Student: The target is a HEAT repeat domain-containing protein from Streptosporangiaceae: MFKEDSSRTVRRALAARSDAPDVLRALARDPDRKTRQILAENPACPPDVLIALVEDPHRSVRWSLPDHPSADVELRRIICRSTDEVLRRLLAERPGLDEETKATLVRDHSPDVRAGMAANTDDPATLALLAADADPKVRAGVALNALATTDQLRLLANDKYAVVRAVAVKSGNLPHDELRRLVHDRSVNVRWWLATGSTTPRSILRMLADDPHPDVESQARAMLRDDA

The starting minibinder is: MKKKIKNEKEYWEELLKLKKKYGLSDIEVNEISFIYKRFFKRLGGNLDLEKVVIFYVKKLRKMTIEELDKYDFDSDLEGFKN

Predicted starting complex, target first:
Amino acid sequence: MFKEDSSRTVRRALAARSDAPDVLRALARDPDRKTRQILAENPACPPDVLIALVEDPHRSVRWSLPDHPSADVELRRIICRSTDEVLRRLLAERPGLDEETKATLVRDHSPDVRAGMAANTDDPATLALLAADADPKVRAGVALNALATTDQLRLLANDKYAVVRAVAVKSGNLPHDELRRLVHDRSVNVRWWLATGSTTPRSILRMLADDPHPDVESQARAMLRDDA
Amino acid sequence: MKKKIKNEKEYWEELLKLKKKYGLSDIEVNEISFIYKRFFKRLGGNLDLEKVVIFYVKKLRKMTIEELDKYDFDSDLEGFKN
């Protein structure tokens, strides 16, 4: 009667387009991974179906869940308990998290999860806490956040780890005295990002044009020629 | 079949696809962008973004921050050629 290819095509179309809850619940148990992946992205998918997909064997199904418009606090609670570190990090990267989810993820044992929160939180108190995190990935996350204060960025520009200092430079919000010091940074990454900045003062670029590393020298000279 | 990246918009579109495909964090995207953009110029525009992502995931992701601070990226430049 039905070919498997034809039946699979119909089920994928239903996963994409149906808003019937009973249809969507049945598709959560579909043997076809692509059907379940399409289902996880369907805006009409109700929260109980999303919850059923948290433990799906395929990462492409699970990783769609934190971004879903129907994701509620119960789904977030379940994600916080997942062994899938990337899934927890993707949740931590979401804006507008409720207080329970924020409190849980700010204490996540994975620095990648805490760094995702640092980079994306809209809560200054959470950001300040993570700026003092023991893990440099988390502190670098703070430097990525648009809410990072000038005082926070000054501290991060003096971090012992180059990955943190480089992100602070990339922010474009460091005061000139910090930029002058960072021209002599031991890290090629830090100096190279400084040479790429559209807001980097020409006086700083002229100093970098004499940099001992050819990539930094070349980049600074290119920026000076472009009259940017 | 490899796509040729022609401009900044295509770069970010491809990088965002790879971010999802490999589960990359924002920090990792930042590191990959540093590697890609720095080496792109040296290789005459002959550099595959996905190869850089794969290299990062397989090797650099496993390094400590101390190892990365000392790492000579130039030692792997030959591996990025198409």

Tutor: All structures and effects here come from comparing computed models, not from measurement.

Student: Evaluate the binder with glutamine in place of Lys37 and tryptophan in place of Phe73: better, worse or equivalent?

Tutor: Predicted to be worse. Gln37 gives up the lysine's faint contact with the target's Trp192, while Trp73 settles against its Asn189. The contacts don't clearly explain the loss. The starting design remains the template for further substitutions.

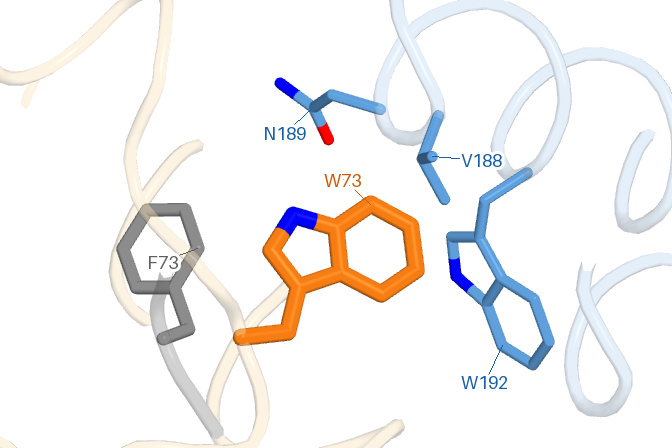
Tryptophan in place of Phe73 near Val188, Asn189 and Trp192, with the old side chain gray, the new one orange and target residues blue. Only one of the repeated predictions is pictured each time, with dashes for its possible hydrogen bonds; the text goes by what most predictions agree on, which may be fewer bonds.

Student: In which direction do glutamine in place of Ser25 and aspartate in place of Asn30 push binding?

Tutor: Sharply downward, by prediction. Ser25 rests against the target's Arg89, and Asn30 hydrogen-bonds to its Lys170. The mutant cannot be placed reliably, so the cause is unclear.

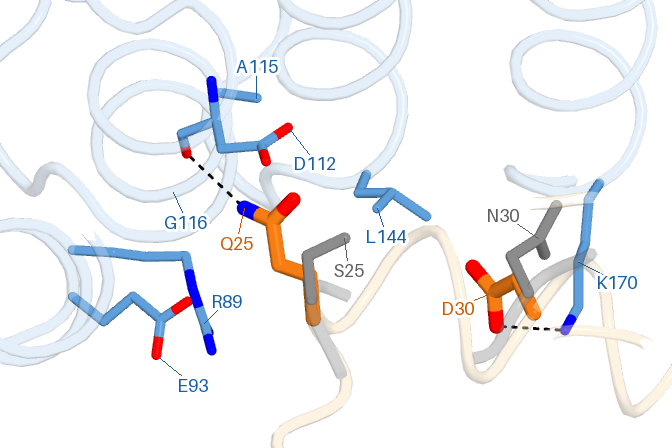
Glutamine in place of Ser25 and aspartate in place of Asn30, with the target's Arg89, Leu144 and Lys170.

Student: What would you expect from tryptophan in place of Lys21, tyrosine in place of Glu31 and tyrosine in place of Phe34?

Tutor: Probably stronger binding, in the model. Tyr31 lies against the target's Val163, which glutamate only grazed, and a ring plausibly suits that nonpolar surface better than a charge. Tyr34 keeps the contacts with the target's Asn189, Trp192 and Trp193, and Trp21 keeps a backbone hydrogen bond to its Arg59. All three enter the template, with no way to divide the credit.

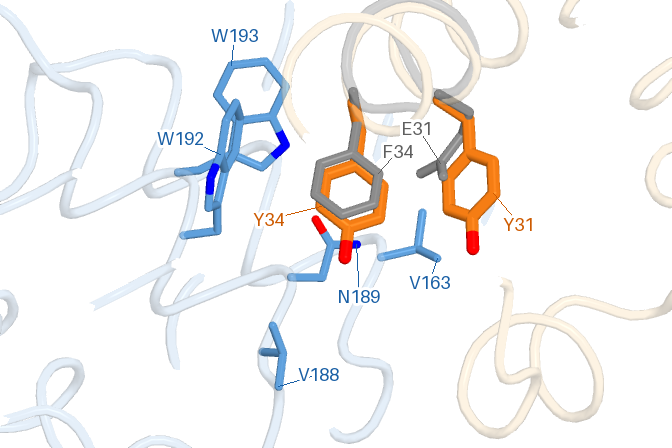
Tyrosine in place of both Phe34 and Glu31, with the target's Val163, Asn189, Trp192 and Trp193.

Student: What happens with glutamate in place of Trp21 and valine in place of Tyr31?

Tutor: Predicted binding goes down. The backbone bond from position 21 survives, but Val31 loses the target's Val163 and just brushes its Trp193. Valine may be too short to substitute for the ring.

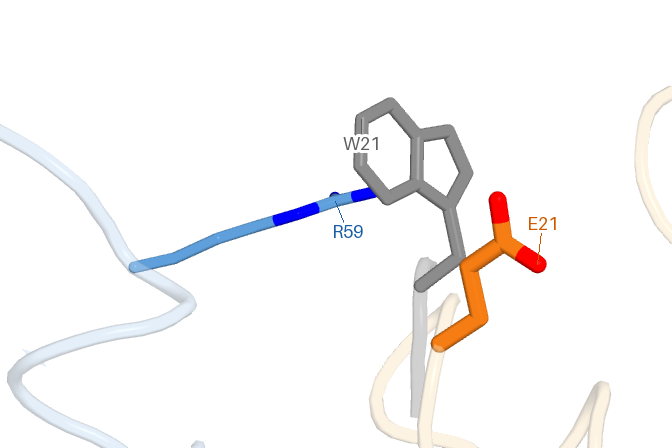
Glutamate in place of Trp21, beside the target's Arg59.

Student: Is the mutant with valine in place of Ile27, histidine in place of Ser33 and methionine in place of Ile65 a gain or a loss?

Tutor: Seemingly a wash in the predictions, so the template stays. Val27 still meets the target's Ala140 and Leu144, though not Gly141, and His33 reaches its Trp193. Met65 covers the same target patch as isoleucine: Pro136, Lys137, Tyr161 and Val163.

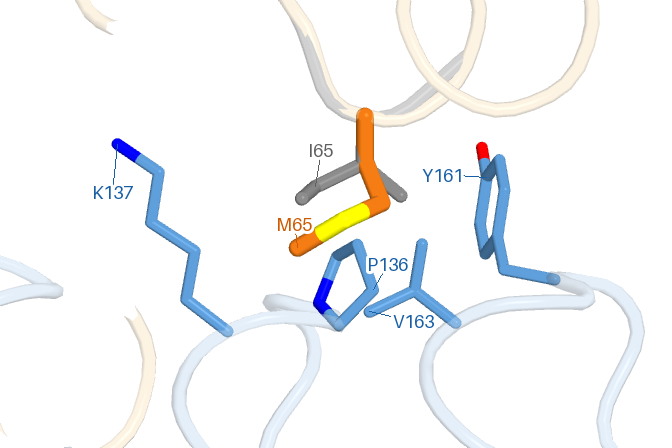
Methionine in place of Ile65, with the target's Pro136, Lys137, Tyr161 and Val163.

Student: Evaluate histidine in place of Tyr34 with phenylalanine in place of Ile65.

Tutor: A worse binder, as modelled. His34 adds hydrogen bonds to the target's Asn189 and Trp193, and Phe65 keeps the same neighbors, but the binder's Arg38 loses its hydrogen bond to the target's His213. Perhaps the smaller, more polar histidine covers the target's tryptophans less well, or phenylalanine fits its patch awkwardly.

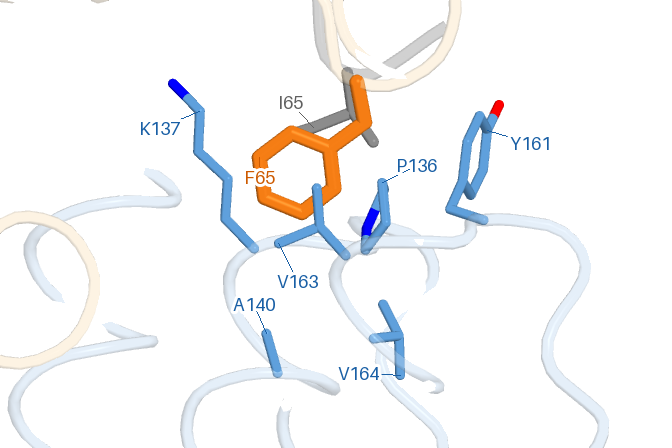
Phenylalanine in place of Ile65, with the target's Pro136, Lys137, Tyr161 and Val163.

Student: Which way do tyrosine in place of Lys37 and glutamine in place of Arg38 push binding?

Tutor: Far downward, the model suggests. Arg38 lies along the target's Trp192, hydrogen-bonds to His213 and forms a salt bridge with Asp215. Neutral Gln38 keeps Trp192 and finds Thr196 and Gln219, but cannot replace the charge pairing. Tyr37 also lets go of Trp192.

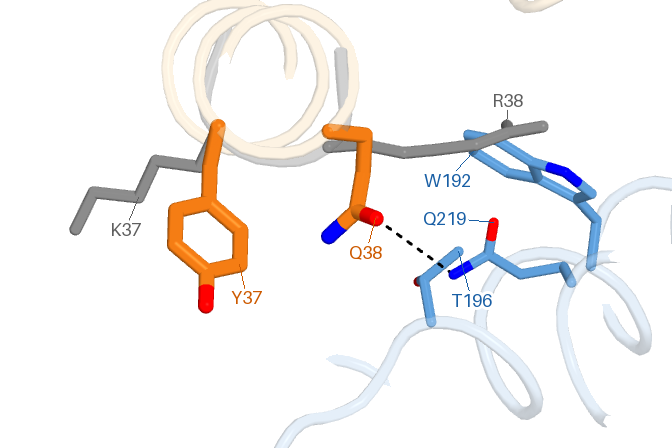
Glutamine in place of Arg38 and tyrosine in place of Lys37 near the target's Trp192, Thr196 and Gln219, with the old binder overlaid on the new pose.

Student: What should valine in place of Lys20, histidine in place of Arg38 and tyrosine in place of Arg42 do?

Tutor: Probably weaken modelled binding greatly. No dependable arrangement emerges. Lys20 has little contact to lose, but both arginines pair with the target's Asp215, so removing their charges is a likely cause.

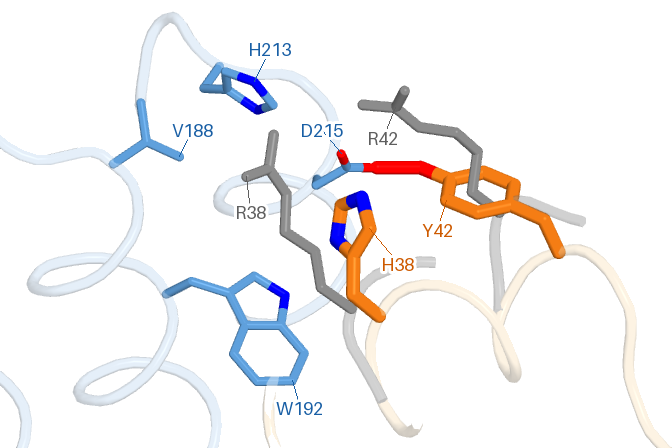
Histidine in place of Arg38 and tyrosine in place of Arg42, with the target's Trp192, His213 and Asp215.

Student: What happens with glutamine in place of Lys20, proline in place of Gly23 and leucine in place of Arg38?

Tutor: Predicted binding falls steeply, and the binder shifts position. Gln20 makes no lasting contact, while Pro23 gains the target's Trp63 and Leu90. Leu38 meets its Trp192 and Thr196 but loses His213 and Asp215, which may outweigh any benefit from proline.

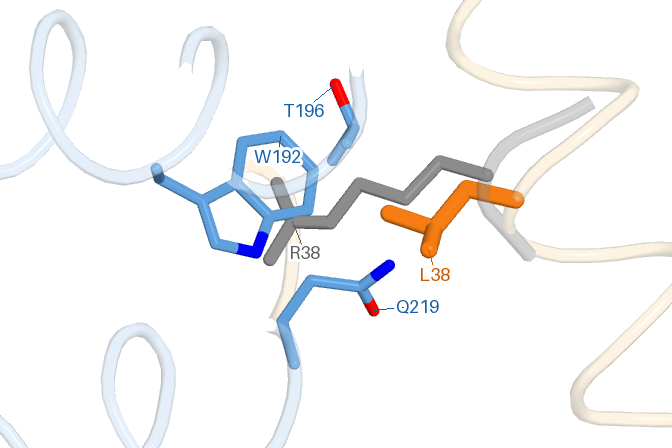
Leucine in place of Arg38 near the target's Trp192, Thr196 and Gln219, with the old binder overlaid on the new pose.

Student: Is phenylalanine in place of Tyr34, with leucine in place of Arg38, a gain or a loss?

Tutor: Seemingly a large loss in computed binding. Phe34 keeps the tyrosine's partners, whereas Leu38 only skims the target's Trp192 and Asp215. That again points to the arginine, although it is never replaced alone.

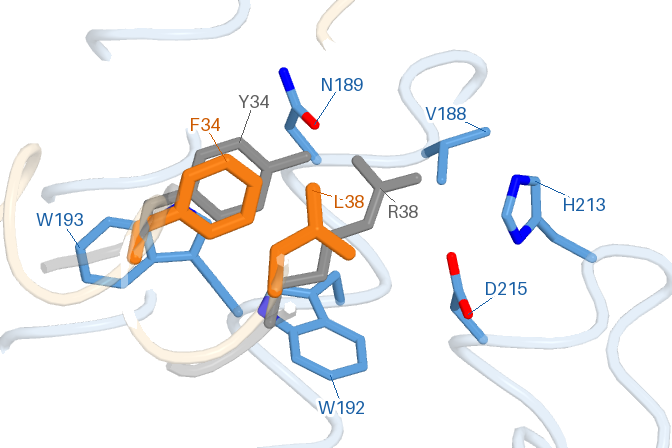
Phenylalanine in place of Tyr34 and leucine in place of Arg38, with the target's Trp192, Trp193, His213 and Asp215.

Student: Evaluate leucine in place of Asp26 with phenylalanine in place of Arg42.

Tutor: Predicted to be much worse. Leu26 removes a like-charge encounter with the target's Glu93, but also a hydrogen bond to its Asn120. Phe42 forfeits the salt bridge to its Asp215. Neither nonpolar group nestles in, so polar bonds appear to be spent for little return.

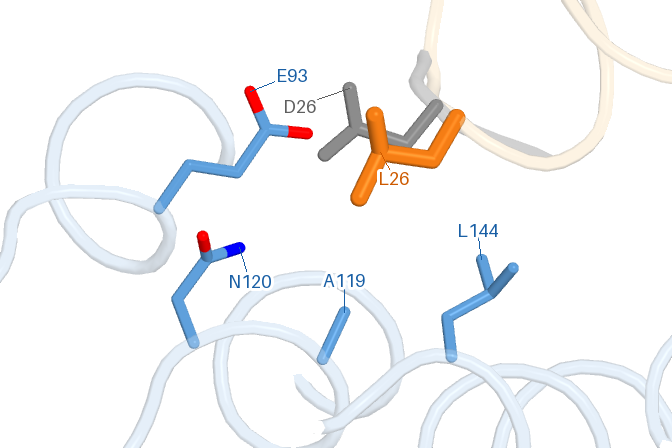
Leucine in place of Asp26, with the target's Glu93, Ala119, Asn120 and Leu144.

Student: Where do serine in place of Lys20, tyrosine in place of Leu24 and alanine in place of Asp69 push binding?

Tutor: Steeply downward in the prediction, with no trustworthy placement. Asp69 hydrogen-bonds to the target's backbone at Ala162 and Val163, which alanine's side chain cannot do. Tyr24 might also disturb the binder loop whose backbone bonds to the target's Arg89.

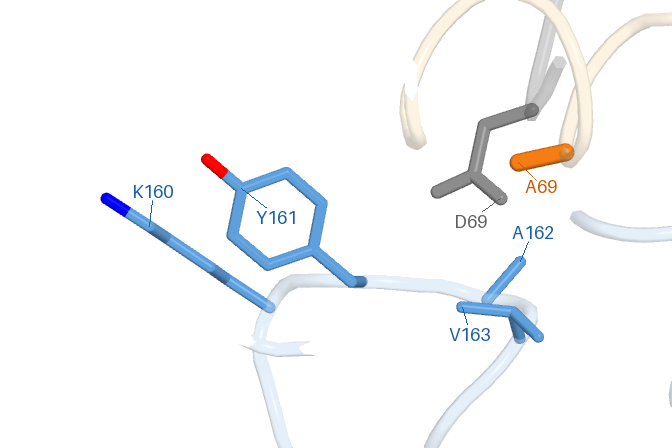
Alanine in place of Asp69, with the target's Tyr161, Ala162 and Val163.

Student: What would you expect from phenylalanine in place of Tyr11 and valine in place of Gly23?

Tutor: Probably stronger binding, as computed. Val23 keeps the backbone hydrogen bond to the target's Arg89 and adds nonpolar contact with its Trp63 and Leu90, where glycine offers no side chain. That is the likelier explanation, since position 11 stays clear of the target, although Trp21 loses its bond to the target's Arg59. Both substitutions join the template.

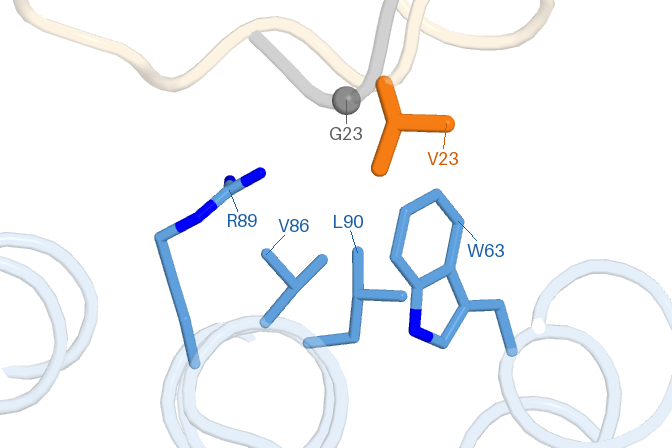
Valine in place of Gly23, with the target's Trp63, Arg89 and Leu90.

Student: What happens with phenylalanine in place of both Asn30 and Tyr36?

Tutor: Predicted binding goes up. Asn30 touches the target's Leu144 and hydrogen-bonds to Lys170. Phe30 instead spreads across its Val163, Ala166, Val167, Lys170 and Trp193. Covering that largely nonpolar surface seems worth more than the hydrogen bond, while position 36 has no stable contact either way. The template takes both.

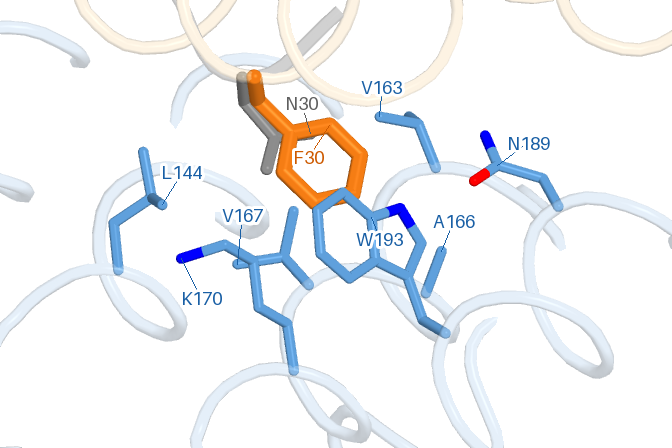
Phenylalanine in place of Asn30, with the target's Val163, Ala166, Val167, Lys170 and Trp193.

Student: Is methionine in place of Phe30, with phenylalanine in place of Tyr31, a gain or a loss?

Tutor: Seemingly a heavy loss in the model. Met30 picks up the target's Leu144 but loses Val163 and Ala166, while Phe31 still meets Val163. The binder's Arg38 also loses the target's His213. A flexible chain may fill this site less well than a flat ring, though the missing hydroxyl at 31 could matter too.

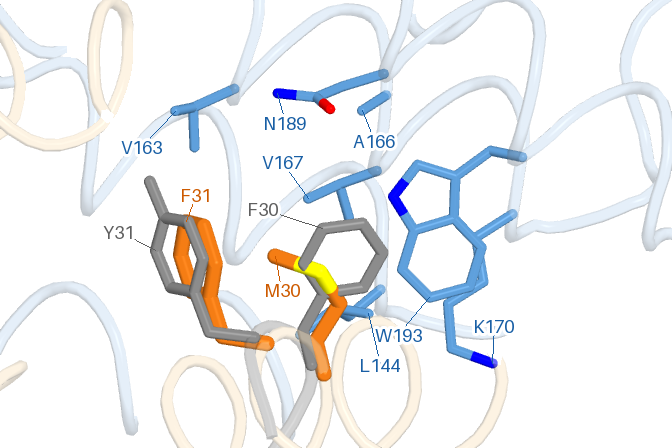
Methionine in place of Phe30 and phenylalanine in place of Tyr31, with the target's Leu144, Val163, Ala166 and Trp193.

Student: Which design comes out best, and what does this target want?

Tutor: The template carrying Phe11, Trp21, Val23, Phe30, Tyr31, Tyr34 and Phe36, predicted to bind far better than the start: MKKKIKNEKEFWEELLKLKKWYVLSDIEVFYISYIFKRFFKRLGGNLDLEKVVIFYVKKLRKMTIEELDKYDFDSDLEGFKN

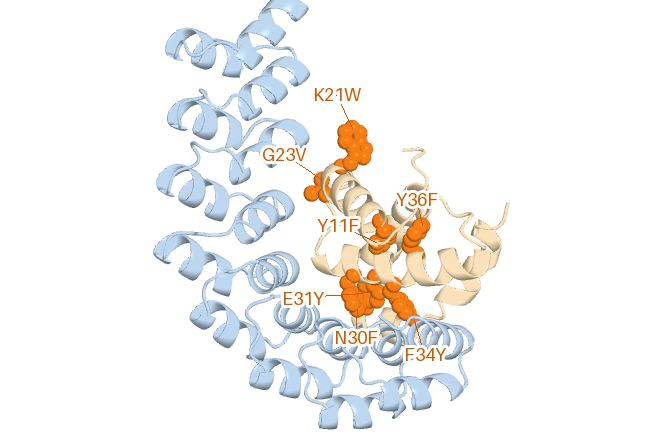
The final complex, with the target pale blue, the binder pale orange and side chains that differ from the start as orange spheres.

Tutor: The predictions favor aromatic rings at binder positions 30, 31 and 34, covering the target around Val163, Trp192 and Trp193. They favor a small nonpolar side chain at 23 against the target's Trp63 and Leu90, and aliphatic ones at 27 and 65, where modest changes seem tolerated. They also favor keeping arginines at 38 and 42 for the target's Asp215, and aspartates at 26 and 69 for its Asn120 and the backbone of Ala162 and Val163. Since the substitutions come in groups, each preference is an inference, but the models argue against shrinking those rings or trading those charged anchors for neutral side chains.